Fitting a helical minibinder to a Bdellovibrio oxidase family protein

A tryptophan set in a helix, its indole ring offering a broad surface for packing, is the most distinctive residue of the site considered here. It belongs to a pyridoxamine 5'-phosphate oxidase family protein from Bdellovibrio. All structures and binding effects described below are computed, and none has been measured.

The target sequence is: MPKHNLQAFQSGANLMDIREAAVEEKEPYVDFTAEMEKVDHLIKGIPVAMLTFLNDTNKLCSFPLLTQDLEFDGSLWFLISKNSAKLQDLRKHGDVNLSYSNKHKCVSINGTIELTEDRDLTRELWQKPHEAWFPEGPQDPAIQLLKVHVHTVEYWESHTSPIYKMIQLVRTALGQPTSKESHSSFDLKH

The starting binder, 64 residues long, is: FEKELRRQEEIYRKQGDDMGWLPYLAALLDDLIDEADDGDPEERRRRERATFLLKTIAQKMANS

In silico complex, binder last:
């Protein structure tokens, strides 16, 4: 239903088509809230993301970052030290990839970085492991807020427990249809 | 589980600040995190400790 387009008048229609148009399909609708909830679901339970960037010799390099506890708002947020050697490269080459994976999910996110300051958001992003590296807490002057504007999300999910996989093998052996693991991608325009 | 965590901490300490061991430790802790049973308080505590250590290591690598 949310993907229907209402075009009652295009048929050269008489009054009977008006009733059908009232039930008629709306144009496919991409619910931005549903996409944001999907990103939250995809990264839930994956404590560390890998960020891939271009270094100063145009080579791809990666390093880990803590996954946020906050709800996804169109951007992914991280805390990094202002003294990190990686910041020079990130300022030069803002296009990045974020990878989240565990045994059940793989997520690839393309985005662009922004280095910014926001004390309230830094407090909201604060997690206990940060205390070891930012001893002054959320107000520590060494904290650099790293924003990744999310553009494209591609993911692969396995919905299968070992028992479910066994059932699918039996169905395959009997010639019955099997469920496939989901794979999808979507673009966020923000 | 605690014995294995202690063993990994010892390996890490013997390497000092050798960042080469952090990816192996992270992979081990990620497996422990995925397999913990939240219904068992002991397994939940182990997962929380492993997650905390993994995040601490990740932040060190990010800040380097």
């Amino acid at each position: 239903m949310p993907k229907h387009n209402l075009q009652a008048f295009q048929s050269g229609a008489n009054l009977m088509d008006i009733r059908e148009a009232a039930v008629e399909e709306k144009e496919p609708y991409v619910d931005f809230t549903a996409e944001m909830e999907k990103v939250d679901h995809l990264i839930k339970g994956i404590p560390v993301a890998m960020l891939t960037f271009l270094n100063d010799t145009n080579k791809l390099c990666s390093f880990p970052l803590l996954t946020q506890d906050l709800e996804f708002d169109g951007s992914l947020w991280f805390l990094i030290s202002k003294n990190s050697a990686k910041l020079q490269d990130l300022r030069k080459h803002g296009d990045v990839n974020l990878s989240y994976s565990n045994k059940h999910k793989c997520v690839s996110i393309n985005g662009t970085i922004e280095l910014t300051e926001d004390r309230d958001l830094t407090r909201e992003l604060w997690q206990k492991p940060h205390e070891a590296w930012f001893p002054e807490g959320p107000q520590d002057p060494a904290i650099q807020l790293l924003k990744v504007h999310v553009h494209t999300v591609e993911y692969w999910e396995s919905h299968t427990s070992p028992i479910y996989k066994m059932i699918q093998l039996v169905r395959t052996a009997l010639g019955q249809p099997t469920s496939k693991e989901s794979h999808s991608s979507f673009d966020l325009k923000h | 589980f605690e014995k294995e965590l202690r063993r990994q901490e010892e390996i890490y300490r013997k390497q000092g600040d050798d960042m080469g061991w952090l990816p192996y430790l992270a992979a081990l802790l990620d497996d422990l995190i995925d397999e913990a049973d939240d219904g068992d308080p002991e397994e939940r505590r182990r997962r929380e400790r492993a997650t905390f250590l993994l995040k601490t290591i990740a932040q060190k690598m990010a800040n380097s």

The tryptophan is the target's Trp133. Each candidate is made by mutating the incumbent, the best binder so far, and is judged against it. The starting binder has no reliably modelled position on the target.

The first candidate, Lys55→Trp in the binder's third helix, is predicted to destabilize the complex. A flexible, charged side chain gives way to a bulky aromatic one, but neither version docks convincingly, so no contact can account for the difference.

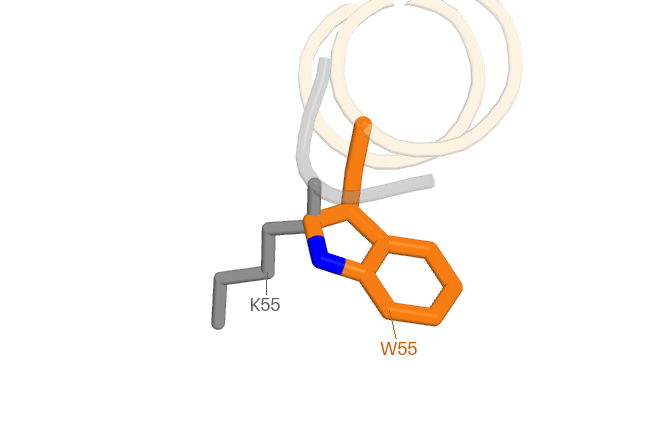
Lys55→Trp, with the old side chain gray and the new one orange; target residues, blue in these close-ups, are too distant to be drawn here. Each close-up shows one of several predicted models, with close polar atoms joined by dashes; only those that persist from model to model count as bonds in the text.

Glu35→Asp in the second helix, together with Phe52→Leu and Ala62→Lys in the third, is expected to hurt. The binder still finds no definite placement, and the effects of the three mutations cannot be separated.

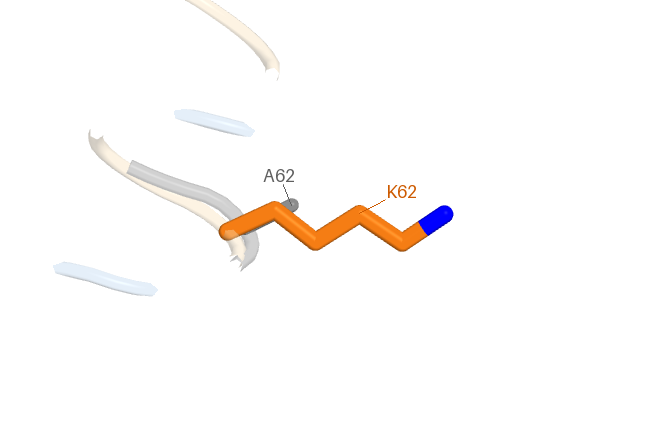
Ala62→Lys, with no target residue near enough to draw.

Asn63→Gly, near the end of the third helix, is also predicted to destabilize the complex. Glycine tends to loosen helices, though without a dependable model this explanation remains a guess.

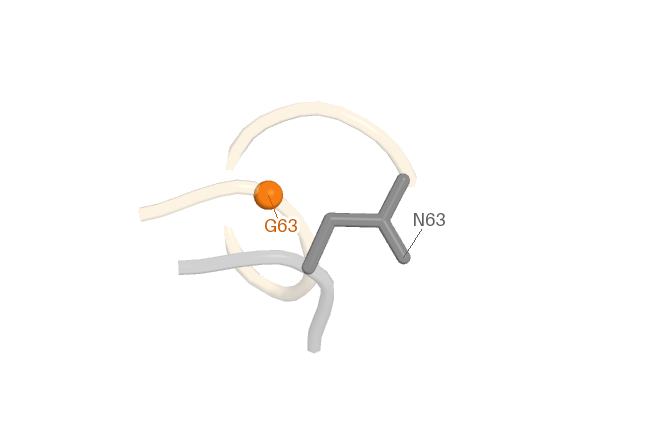
Asn63→Gly, with no target residue within drawing distance.

Leu22→Val in the second helix is predicted to stabilize the complex, and this candidate becomes the incumbent. The binder now docks in a credible orientation, with Val22 against the target's Met50 and Pro64. A compact hydrocarbon side chain suits these nonpolar neighbours, and it may fit where the longer leucine does not.

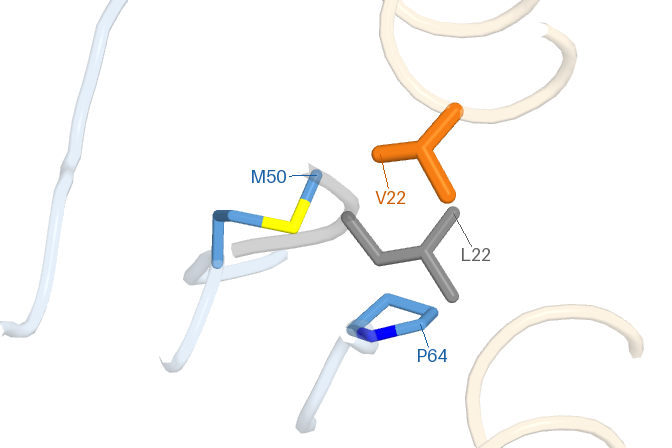
Leu22→Val beside target Met50 and Pro64, with the old binder laid onto the new pose.

Phe52→Met in the third helix is expected to hurt. In the incumbent, the phenyl ring rests against the target's Lys128 and Pro129, whereas with methionine the binder's placement becomes uncertain. A flat, rigid ring probably covers the proline and the lysine's hydrocarbon stem better than a flexible chain can.

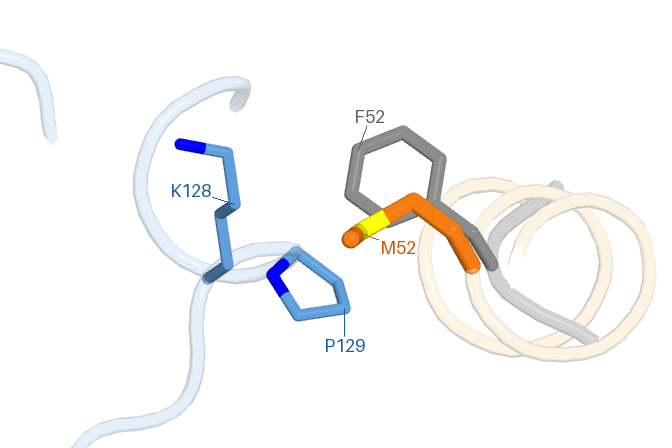
Phe52→Met with target Lys128 and Pro129.

The combination of Phe1→Asp, Val22→Gly and Gly39→Val is predicted to destabilize the complex severely. No dependable docking survives. Binder residues 1 and 39 lie in loops and make no lasting target contact in the incumbent, while glycine at 22 removes the side chain that meets Met50 and Pro64. That loss is a plausible cause, but either loop mutation could also disturb the binder.

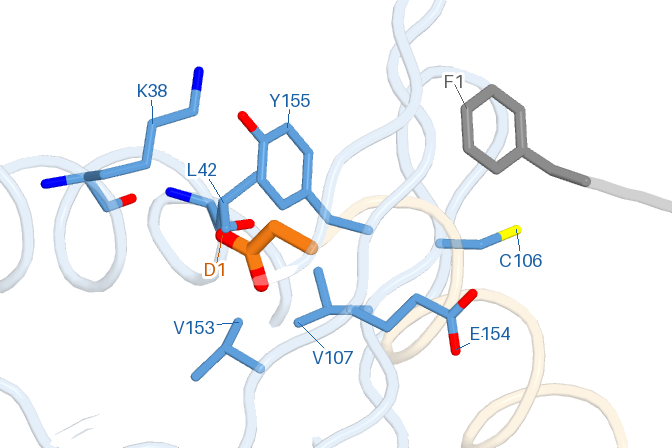
Phe1→Asp, with the variant laid onto the earlier pose and target Lys38, Leu42, Cys106, Val107, Val153, Glu154 and Tyr155 drawn.

Arg46→Gln, a lone mutation in the third helix, is expected to hurt a great deal. The arginine has no persistent contact with the target, yet the model loses its defined orientation without it. The contacts do not explain this, although a positive charge here might help hold the acid-rich binder in shape.

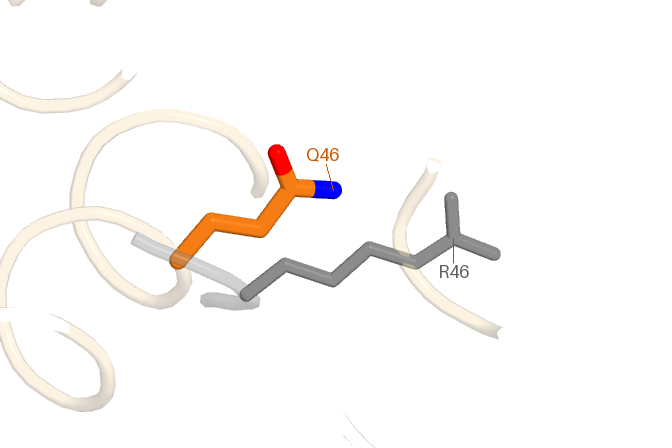
Arg46→Gln, with no target residue close enough to show.

Leu5→Ile, Ile33→Asn and Ala50→Val, one in each binder helix, are together predicted to stabilize the complex, and all three pass into the new incumbent. Positions 5 and 50 have no regular target contact before or after, and Asn33 only grazes the target's Gly45. Elsewhere, binder Asp34 stops packing against target Lys103, and binder Leu54 leaves target Val48. These changes give no evident reason for the gain, and no single mutation can be credited.

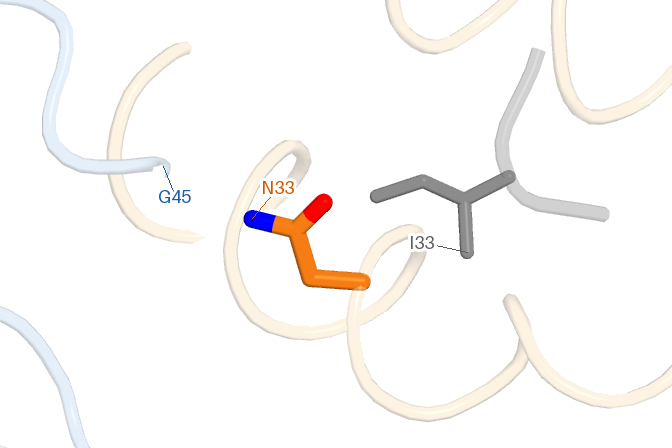
Ile33→Asn near target Gly45, with the old binder laid onto the new pose.

For Ala62→Leu in the third helix, the prediction is strong destabilization of the complex. The alanine nestles against the target's Phe63 and Ile80 and forms a backbone hydrogen bond to Ser84. With leucine, the binder no longer docks reliably. Although the neighbours are hydrophobic, the space between them appears to admit little more than a methyl group.

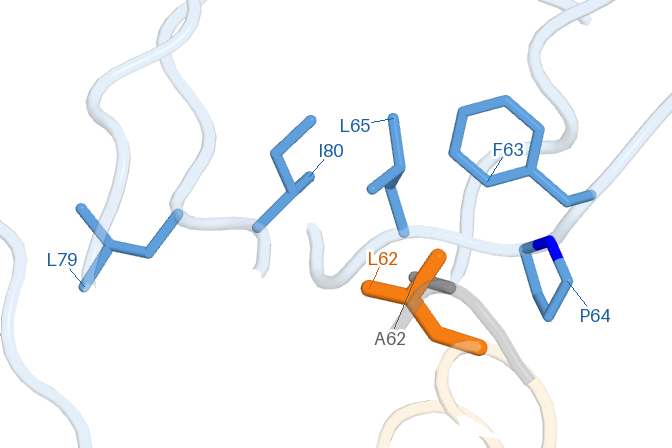
Ala62→Leu among target Phe63, Pro64, Leu65, Leu79 and Ile80.

Asp30→Ser, Phe52→Tyr and Ser64→Leu are jointly expected to hurt badly. Each alters an interface residue. Asp30 in the second helix lies against the target's Lys103, Phe52 covers Lys128 and Pro129, and the terminal Ser64 makes backbone hydrogen bonds to Ser84 and Lys86. The candidate has no trustworthy placement. Removing an acid beside a lysine, or adding a greasy side chain among polar groups, could each be costly, but the blame cannot be assigned.

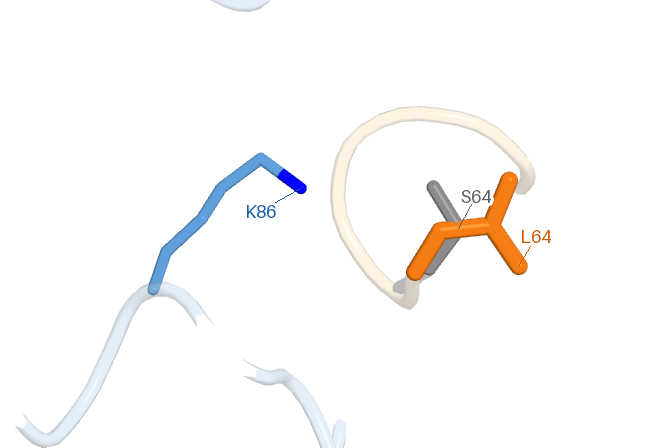
Ser64→Leu next to target Lys86.

A candidate carrying Lys60→Thr, Asn63→Arg and Ser64→Leu is predicted to destabilize the complex sharply. In the incumbent, Lys60 lies against the target's Trp133, while Asn63 packs against Ser81 and hydrogen-bonds to its backbone. Once these and Ser64 are replaced, the docking is ill defined. Threonine may be too short to reach the indole, and arginine too long to reproduce the asparagine's bond. Leu64 has now appeared in two poor candidates, though never alone.

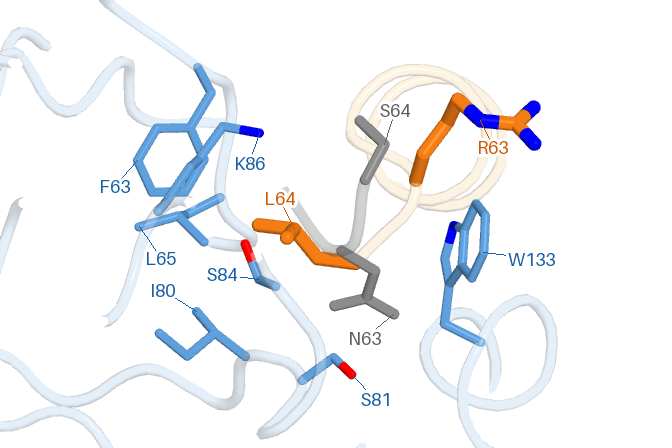
Asn63→Arg and Ser64→Leu with target Phe63, Leu65, Ile80, Ser81, Ser84, Lys86 and Trp133.

Pro23→Arg in the second helix is predicted to stabilize the complex greatly, and it joins the incumbent. Neither residue holds a steady contact with the target, so the effect seems indirect. Binder Met19 now meets target Met50, Asp30 gains a hydrogen bond to the backbone of Lys103, and Leu54 settles against Pro47. Proline lacks the amide hydrogen that helical hydrogen bonding requires, whereas arginine is a good helix former. The exchange may let the helix present its contact residues more favorably, and the added charge could also contribute.

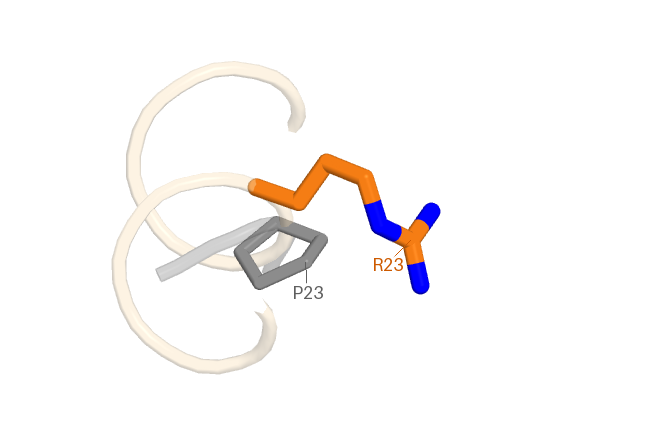
Pro23→Arg, with no target residue in drawing range.

Lys55→Arg in the third helix is expected to hurt considerably. Both side chains pack against the target's Pro47, Leu66 and Pro129 and hydrogen-bond to Gln127, so the contacts leave the result unexplained. One possibility is that this position prefers the slender lysine to a broad group such as guanidinium. That would agree with the earlier tryptophan result, although that binder had no dependable docking.

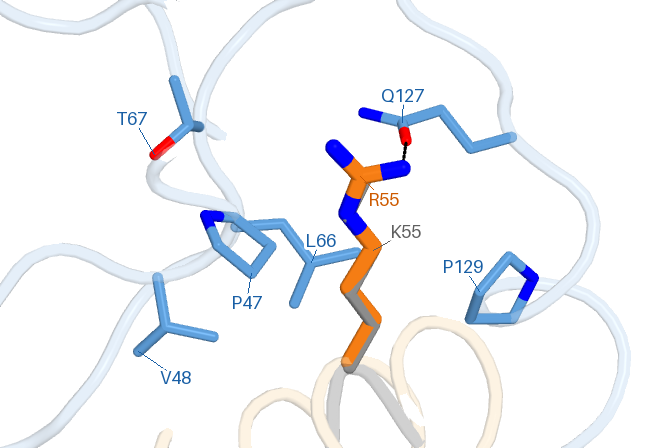
Lys55→Arg with target Pro47, Val48, Leu66, Thr67, Gln127 and Pro129.

Phe52→Met, Thr56→Val and Asn63→Met, all in the third helix, bring a large predicted destabilization of the complex. The binder's position again becomes indeterminate. Thr56 normally touches the target's Trp133 and makes a backbone hydrogen bond to it, and valine keeps its shape but drops the hydroxyl. Methionine at 63 lacks the amide suited to bonding with Ser81. Since Met52 was already unfavorable alone in an earlier incumbent, the costs of the other two remain uncertain.

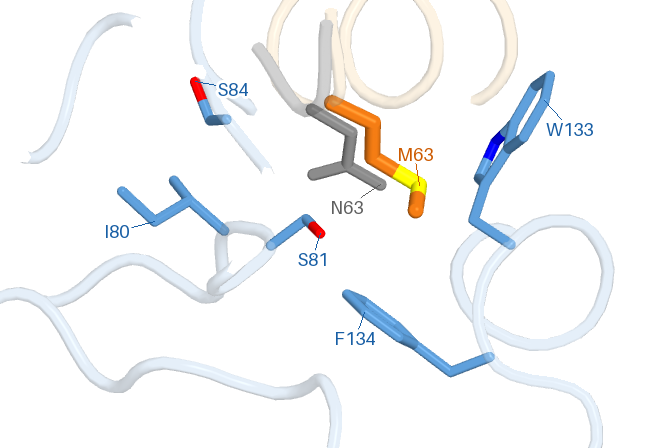
Asn63→Met with target Ile80, Ser81, Ser84, Trp133 and Phe134.

Glu43→Asn, Phe52→Tyr and Ser64→Gln are predicted to leave the complex about as stable as before, and the incumbent stays. Position 43, in the third helix, remains without a regular target partner. Tyr52 preserves the packing against Lys128 and Pro129, supporting the idea that an aromatic ring is what matters there. Gln64 makes a backbone-to-backbone hydrogen bond with the target's Ala85 in place of the serine's bonds to Ser84 and Lys86. These substitutions look tolerable, although small opposing effects could cancel.

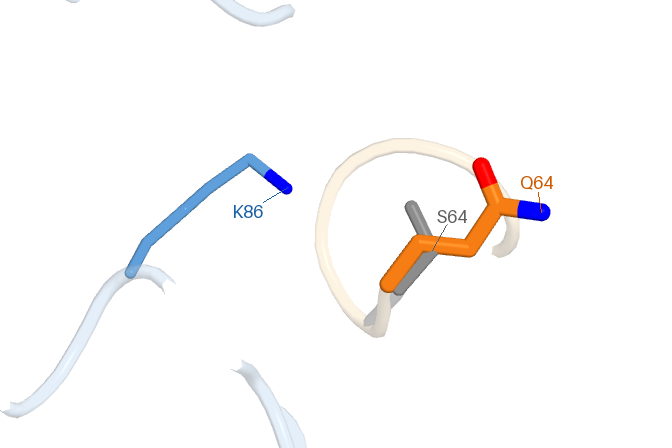
Ser64→Gln next to target Lys86.

The best design overall carries Leu5→Ile, Leu22→Val, Pro23→Arg, Ile33→Asn and Ala50→Val. It has a confidently modelled interface and is predicted to form a far more stable complex than the starting binder.

Its sequence is: FEKEIRRQEEIYRKQGDDMGWVRYLAALLDDLNDEADDGDPEERRRRERVTFLLKTIAQKMANS

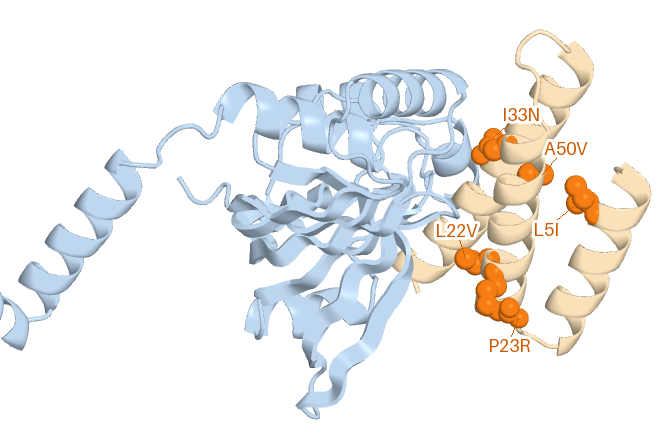
The whole final complex, with the target pale blue, the binder pale orange and the side chains that differ from the start as orange spheres.

The predictions favor a binder whose third helix carries most of the interface. Position 52 suits an aromatic ring against the target's Lys128 and Pro129, and position 55 prefers lysine, reaching to Gln127. Binder Thr56, Gln59 and Lys60 gather around Trp133, with Gln59 also hydrogen-bonding to His130 and the backbone of Leu79. Nonpolar Leu54, Ala58 and Met61 cover the target's Pro47, Val48 and Pro64, although neither they nor Gln59 were varied. At the tip, the models favor a small Ala62 beside Phe63 and Ile80, an asparagine at 63 for the backbone of Ser81, and probably a polar residue at 64.

The second helix supplies nonpolar contacts, Met19 on the target's Met50 and Leu29 on Pro47, and an acidic patch in which Asp30, Asp31 and Asp34 engage Lys103, the latter two through salt bridges. The predictions also favor valine over leucine at 22, arginine over proline at 23, and keeping Arg46, although none of these is a steady contact in the final model. They argue against methionine at 52, arginine or tryptophan at 55, extra bulk at 62, and replacing several of the helix tip's contact residues at once.